User: How can a nanobody grip a site where greasy side chains, charges and exposed backbone lie close together, across helices and loops? The target is a ferredoxin from Thermoactinomycetaceae.

Target: MSKVQVMCDGTLFQYEATEGSNFLLEAISESIPIPFKCTKGNCAKCYVKITSGGDHLSEPTEREYHHIGEEGLAEGNRLACQCFVYGDVEAVIEPR

Starting nanobody: EVQLVESGGGLVQAGGSLRLSCVASGIIEEDTLLAWYRQPPGNERDWVATILGDQSVYADSVKGRFTVSRDNAKNTLYLQMNSLEPEDTATYYCWDNDRDIWGQGTLVTVSS

Folding the sequences together gives this model.
């Protein structure tokens, strides 16, 4: 189990995620109001800023490189639908 | 153009089970997010369950009683509903996130 903390719209969500679980899917299950339109990385609506533990997430995908770019990824930006959680992580989600 | 068609709804006594099907007229990919929603009479549409790949999540009100699954070879999404309660009475809709399309719905009525 990985400890996840997400700040969204001024609300802090804290939960445990099964290792290998999809970040977007877990956020949906926890009722976090994460914006998304697709789950394949095409729409780039599920932006999340990783503030701690980014090396505990699955490697960035080609679609994340396309929409976010190397600089954005280095700053901790990811697409939640493309992230799988393998360790403790902290993140911020921009409200829509 | 892809369409979704739900079936399997009907009248069932409390404690009973039903299995809903949602058949897509086109290919459903493994990484397509698919979901079930329901709309109780006179109320707004509520989220029930979501499946993405081999992972699924459920609303608290149905956790442990409902199971979502899919058969990609048949382009079909399923919702197995066990231990049904009168509060489960609703029109159930399937939703394809990528295409932003809904089925027409199938009515489930749970009598006490």
């Amino acid at each position: 189990m990985s400890k996840v903390q997400v700040m969204c719209d001024g609300t802090l969500f804290q939960y445990e995620a099964t290792e290998g679980s999809n970040f977007l899917l877990e956020a949906i299950s926890e009722s976090i109001p994460i914006p998304f339109k697709c789950t394949k990385g095409n729409c780039a609506k599920c932006y999340v800023k990783i503030t701690s533990g980014g090396d505990h997430l699955s490697e960035p995908t080609e679609r994340e490189y396309h929409h976010i770019g190397e600089e954005g990824l280095a700053e901790g930006n990811r697409l939640a639908c493309q992230c799988f959680v393998y360790g403790d992580v902290e993140a911020v989600i921009e409200p829509r | 153009e892809v369409q979704l068609v739900e079936s399997g709804g009907g009248l069932v006594q409390a404690g009973g089970s039903l299995r809903l099907s949602c058949v897509a007229s086109g290919i459903i990919e493994e990484d397509t997010l698919l979901a079930w929603y329901r709309q109780p009479p006179g109320n707004e549409r509520d989220w029930v369950a979501t499946i993405l790949g081999d992972q699924s999540v459920y609303a608290d009100s149905v956790k442990g009683r409902f199971t979502v699954s899919r058969d990609n070879a048949k382009n079909t999404l399923y919702l197995q509903m066990n231990s049904l309660e009168p509060e489960d009475t609703a029109t159930y809709y399937c939703w394809d996130n990528d295409r932003d399309i809904w089925g027409q719905g199938t009515l489930v009525t749970v009598s006490s």

Reply: It has to cover nonpolar surface while compensating polar groups for the water they lose. The structures here are computed, and every effect on binding is a prediction drawn from them, with nothing measured. Numbering runs sequentially along each chain, without an antibody scheme. Each trial mutates the template, meaning the best nanobody so far.

User: True or false: relative to the starting nanobody, Thr50→Phe in CDR2 would favor binding.

Reply: True, by prediction. The starting design has no reliable placement on the target, whereas Phe50 settles against target Ile28. A large nonpolar ring probably covers this helix side chain better than small, polar threonine can. Phe50 enters the template.

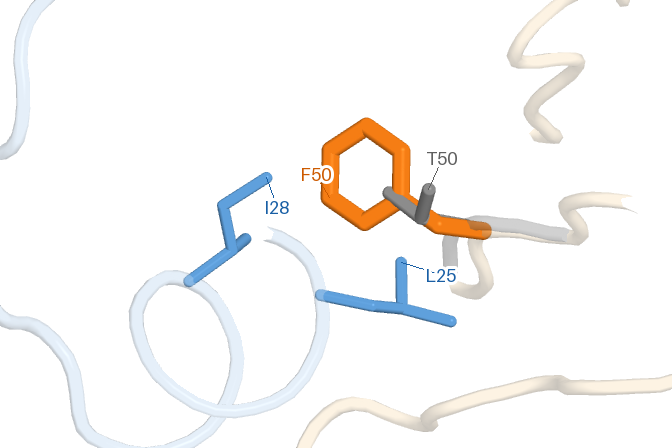
Thr50→Phe, with the old side chain in gray, the new one in orange, and target Leu25 and Ile28 in blue. In every panel, a dashed line is a polar contact in that particular model; the text counts only contacts that most of the models share.

User: Before I order Leu52→Tyr in CDR2, does it hurt binding?

Reply: Yes, predicted binding suffers. Leu52 rests against target Asn22, and with tyrosine the nanobody no longer docks convincingly. The longer, rigid ring may not fit the space. Leu52 stays.

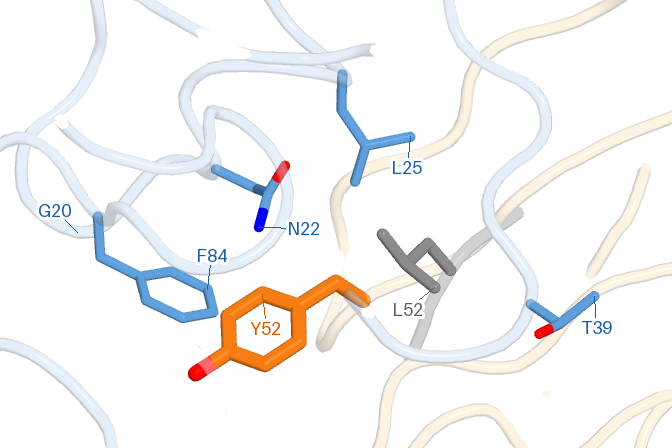
Leu52→Tyr, with target Gly20, Asn22, Leu25, Thr39 and Phe84.

User: I need a binder at least as good as the template. Does Ser56→Arg in CDR2 clear that bar?

Reply: No, it is predicted to fall short. Ser56 only grazes target Leu25, and arginine leaves the binding arrangement uncertain. A long, charged side chain may be awkward beside that leucine. Ser56 remains.

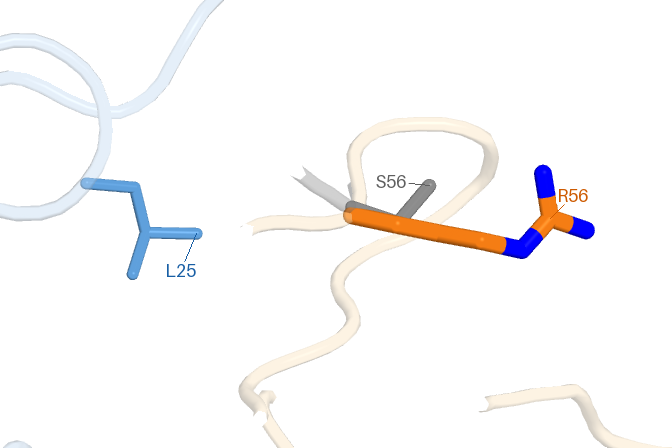
Ser56→Arg, with target Leu25.

User: True or false: Leu52→Gln would improve on the template.

Reply: False; it is expected to weaken binding. Leucine's contact with target Asn22 gives way to a complex with no dependable geometry. Glutamine is fairly close in size, which suggests that nonpolar character matters here. The template keeps leucine.

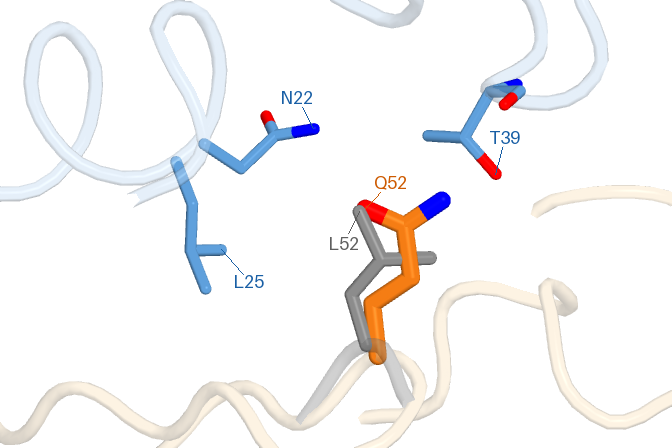
Leu52→Gln laid onto the template's pose, with target Asn22, Leu25 and Thr39.

User: Before Asn97→Thr in CDR3 goes on the order sheet, does it harm binding?

Reply: No, it is essentially neutral in the prediction. Asn97 hydrogen-bonds to the backbone of target Lys37, while threonine makes no lasting contact. That bond therefore seems dispensable in this template. With nothing gained, Asn97 stays.

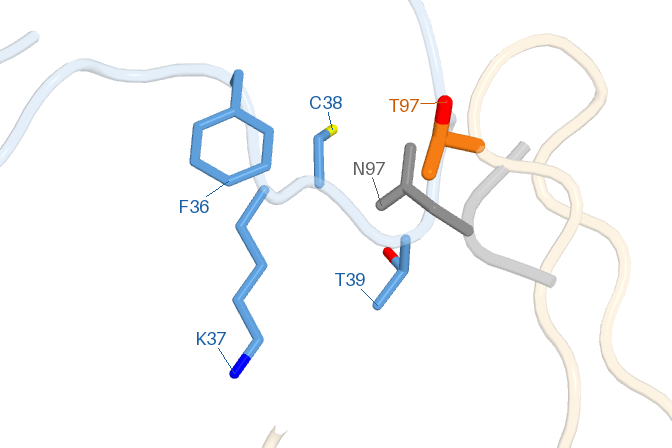
Asn97→Thr, with target Phe36, Lys37, Cys38 and Thr39.

User: Does Gly53→Tyr in CDR2 at least match the template?

Reply: Yes, and it is predicted to surpass it. Glycine has no consistent contact, but tyrosine reaches Phe84 in a target loop. Bringing the two rings together plausibly buries more nonpolar surface. Tyr53 is carried forward.

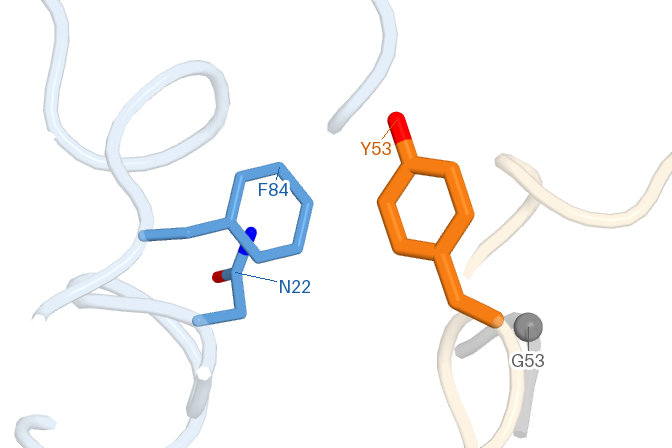
Gly53→Tyr, with target Asn22 and Phe84.

User: True or false: Asp54→Gly, next along CDR2, would favor binding.

Reply: True, as modelled. Neither residue touches the target steadily, so the contacts do not explain the gain. Glycine might let the loop bend more comfortably, or removing a charge might help. Gly54 joins the template.

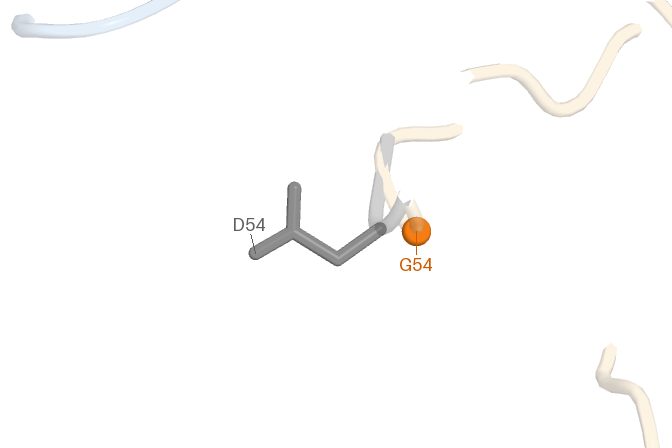
Asp54→Gly, with no target residue near enough to draw.

User: Before I order Asp98→Glu in CDR3, would it cost me binding?

Reply: No, predicted binding is about the same. Asp98 lies against target Cys38 and Lys40, hydrogen-bonds to the backbone and side chain of target Thr39, and forms a salt bridge with that lysine. Glutamate, one carbon longer, keeps only the packing and salt bridge with Lys40, which may suffice in this template. Asp98 is retained.

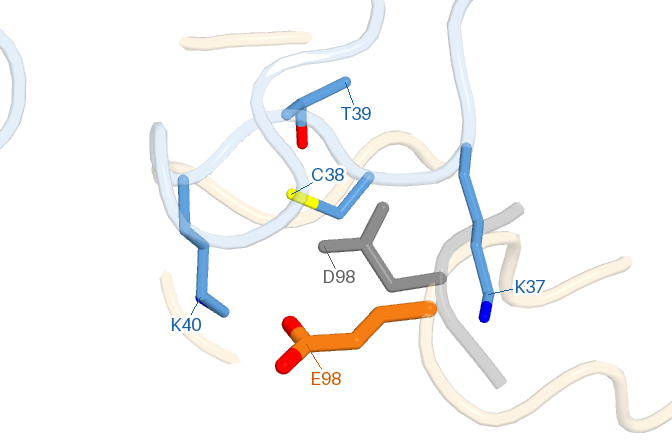
Asp98→Glu, with target Lys37, Cys38, Thr39 and Lys40.

User: I need to equal the template or beat it. Does Asp31→Glu in CDR1 qualify?

Reply: No, its computed binding is weaker. Both residues touch target Lys40 and make a backbone hydrogen bond to target Thr39, but only aspartate forms a salt bridge with the lysine. The extra carbon probably carries the charge out of position. Asp31 stays.

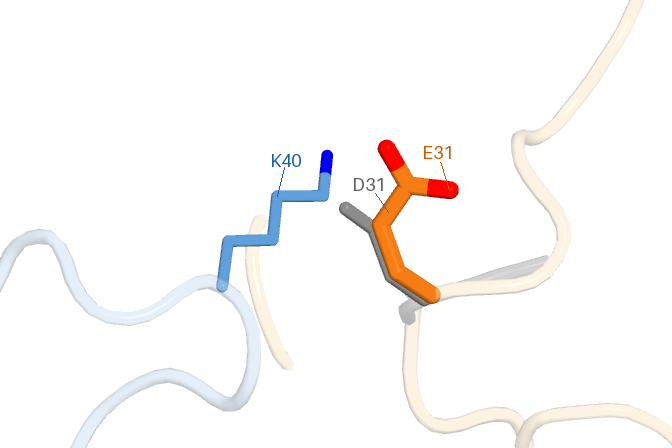
Asp31→Glu, with target Lys40.

User: True or false: relative to the template, Val57→Lys in CDR2 would favor binding.

Reply: True, and the predicted gain is large. Valine contacts Leu25 and Ser29 on the target helix. Lysine keeps both and also lies along target Glu26, forming a salt bridge with it. Its hydrocarbon stem seems to do valine's job while its tip reaches the acid.

Elsewhere, binder Asp31 gains a backbone hydrogen bond to target Lys40, binder Leu33 meets target Ile28, and framework Trp47 meets target Ser29, suggesting that the whole nanobody sits more snugly. Lys57 is carried forward.

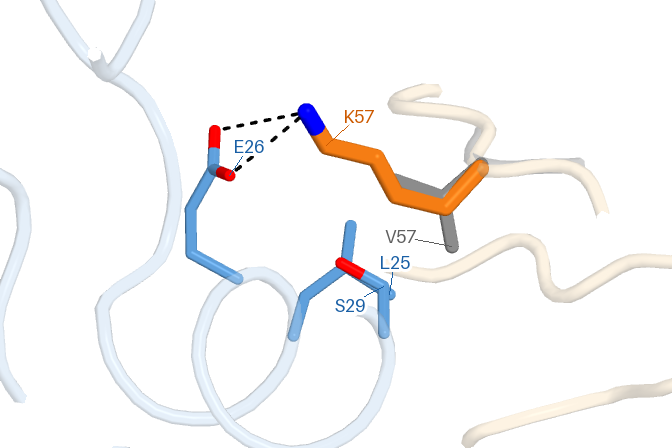
Val57→Lys, with target Leu25, Glu26 and Ser29.

User: Before I put Tyr53→Leu on the order sheet, does it hurt?

Reply: Yes, modelled binding declines. Tyrosine touches both Asn22 and Phe84 of the target, while leucine keeps only Phe84. Binder Glu29 picks up a contact with target Lys40, apparently too little to compensate. The broad ring probably spans this patch better, and Tyr53 stays.

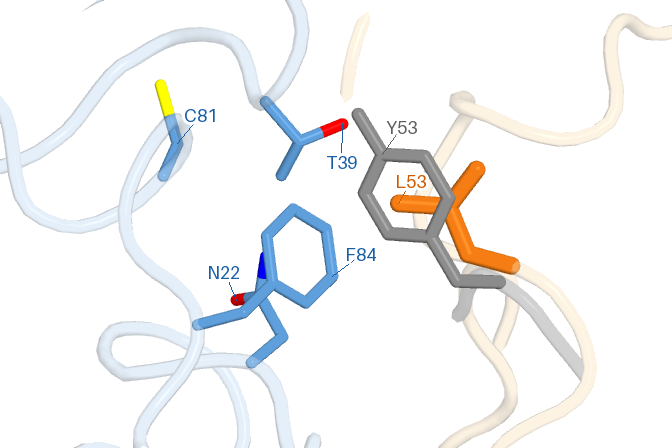
Tyr53→Leu, with target Asn22, Thr39, Cys81 and Phe84.

User: Is Leu33→Val in CDR1 at least as good as the template?

Reply: No, it is predicted to fall far short. Leu33 nestles among target Ile28, Phe36 and Thr39, with a backbone hydrogen bond to the last. The valine variant finds no trustworthy placement. Being shorter and branched nearer the backbone, valine probably cannot bridge the target's helix and loop. Leu33 remains.

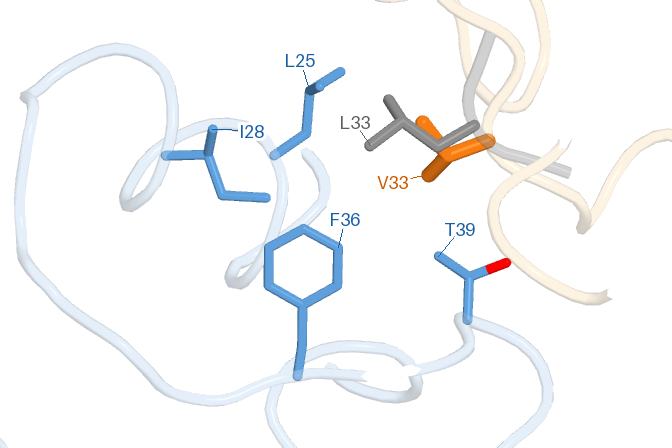
Leu33→Val, with target Leu25, Ile28, Phe36 and Thr39.

User: True or false: Lys57→His would strengthen binding.

Reply: False; predicted binding is far weaker. Histidine still touches target Leu25 and Ser29, but a hydrogen bond replaces the packing and salt bridge with target Glu26. Histidine is shorter and mostly uncharged at neutral pH, so this result, like the comparison with valine, points to charge and reach. Lys57 stays.

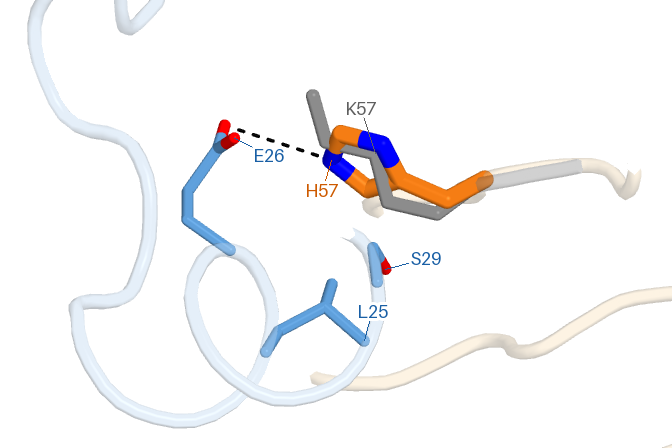
Lys57→His, with target Leu25, Glu26 and Ser29.

User: Before I order Leu52→Glu, does it damage binding?

Reply: Yes, severely, according to the prediction. In this template Leu52 sits against target Leu25 and Thr39, and glutamate leaves the docking unresolved. Burying a carboxylate there would probably be costly. Together with tyrosine and glutamine, it suggests a need for a nonpolar side chain of moderate size. Leu52 is kept.

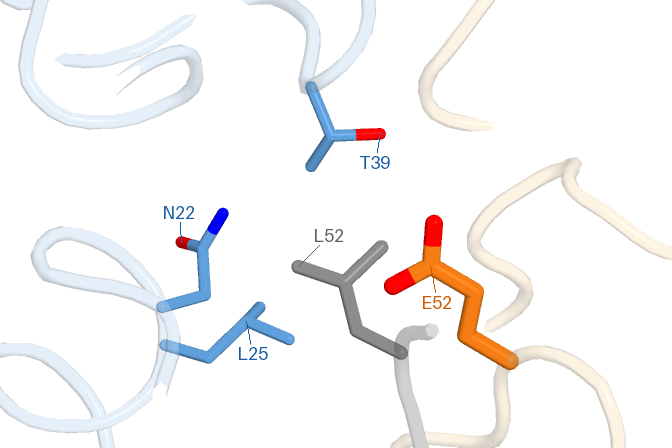
Leu52→Glu, with target Asn22, Leu25 and Thr39.

User: With the template as the bar, does Phe50→Gln clear it?

Reply: No, its computed binding is much poorer. Glutamine keeps the ring's contacts with target Leu25 and Ile28 and even adds a hydrogen bond to target Ser29. However, the contacts that binder Asp31, Leu33 and Trp47 gain with Lys57 all disappear. The ring's nonpolar bulk may seat the surrounding interface in a way that neither glutamine nor threonine can. Phe50 stays.

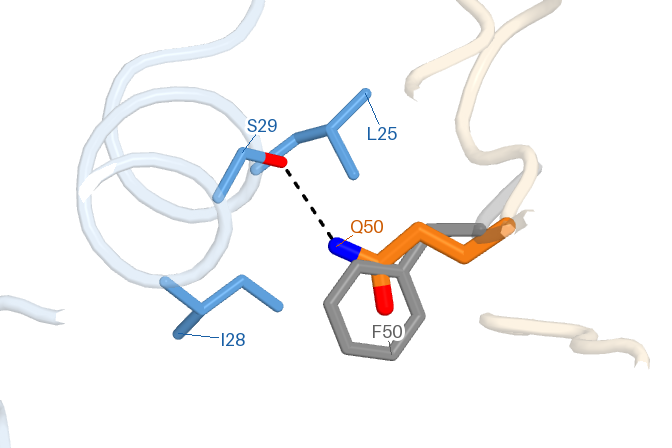
Phe50→Gln, with target Leu25, Ile28 and Ser29.

User: True or false: Asn97→Asp would favor binding over the template.

Reply: False; it is expected to disfavor binding strongly. Asn97 now touches target Phe36 as well as bonding to the backbone of target Lys37, while aspartate yields no well-defined complex. Aspartate lacks the amide's hydrogen-bond donor, but threonine loses the bond harmlessly in an earlier template. The likelier problem is a negative charge beside an aromatic ring and backbone carbonyls. Asn97 remains.

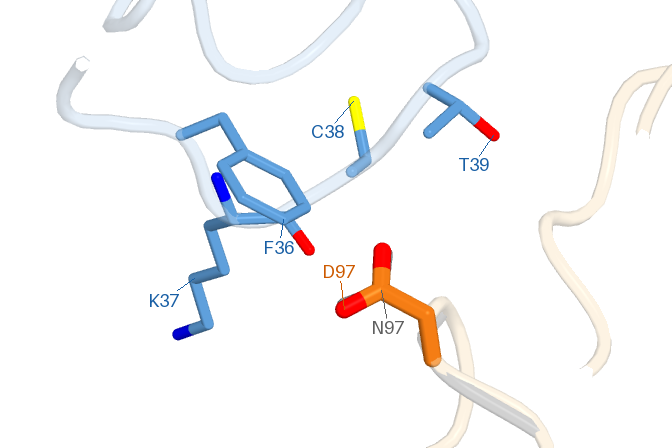
Asn97→Asp laid onto the template's pose, with target Phe36, Lys37, Cys38 and Thr39.

User: Before I order Asp98→Glu on the current template, does it hurt binding?

Reply: Yes, here predicted binding suffers. Glutamate touches target Lys40 and keeps the salt bridge, but again gives up target Cys38 and the hydrogen bonds to target Thr39. Similar losses are neutral earlier, so these contacts alone do not explain the difference. Perhaps the snugger interface leaves less room to adjust. Asp98 stays.

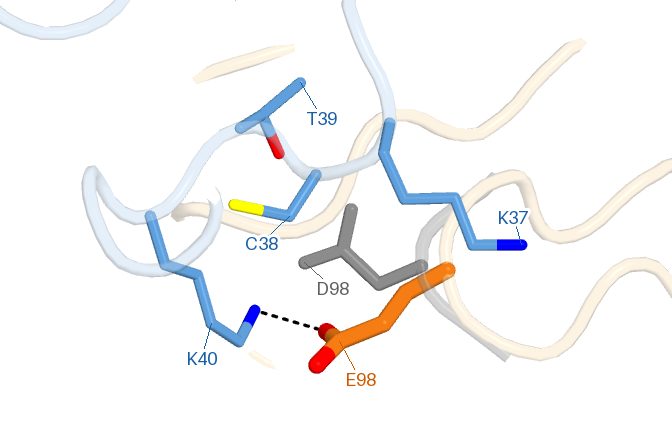
Asp98→Glu on the current template, with target Lys37, Cys38, Thr39 and Lys40.

User: Which design comes out best overall?

Reply: The nanobody carrying Thr50→Phe + Gly53→Tyr + Asp54→Gly + Val57→Lys. It is predicted to bind far better than the start, and its interface is modelled with confidence.

Final nanobody: EVQLVESGGGLVQAGGSLRLSCVASGIIEEDTLLAWYRQPPGNERDWVAFILYGQSKYADSVKGRFTVSRDNAKNTLYLQMNSLEPEDTATYYCWDNDRDIWGQGTLVTVSS

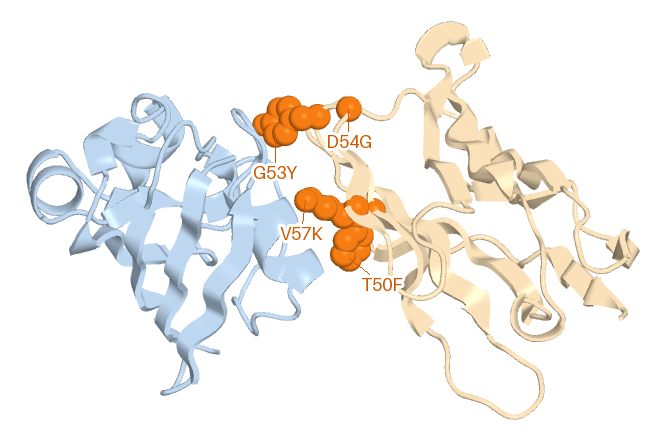
The whole final complex, with the target in pale blue, the binder in pale orange, and side chains that differ from the start as orange spheres.

User: What does this target want from a binder?

Reply: The predictions favor a nonpolar center, with binder Leu33, Phe50 and Leu52 together covering target Leu25, Ile28, Phe36 and Thr39. Beside it, they favor a long, positive side chain at binder position 57 to pair with target Glu26, and an aromatic ring at 53 to span target Asn22 and Phe84. Glycine is preferred to aspartate at 54, for reasons that remain unclear.

Along the target loop, they favor short acids at binder positions 31 and 98, which pair with target Lys40 and hydrogen-bond to target Thr39, and an uncharged residue at 97. Binder Glu29 and Thr32 also engage that lysine, and binder Gln55 bonds to the backbone of target Gly20 and Asn22, though no trial tests these positions.

The predictions argue against polar replacements at binder positions 50 and 52, a shorter side chain at 33, arginine at 56, losing the charge at 57 or adding a negative one at 97. They also discourage lengthening the acids at 31 and 98, where the placement of a charge appears to matter as well as its sign.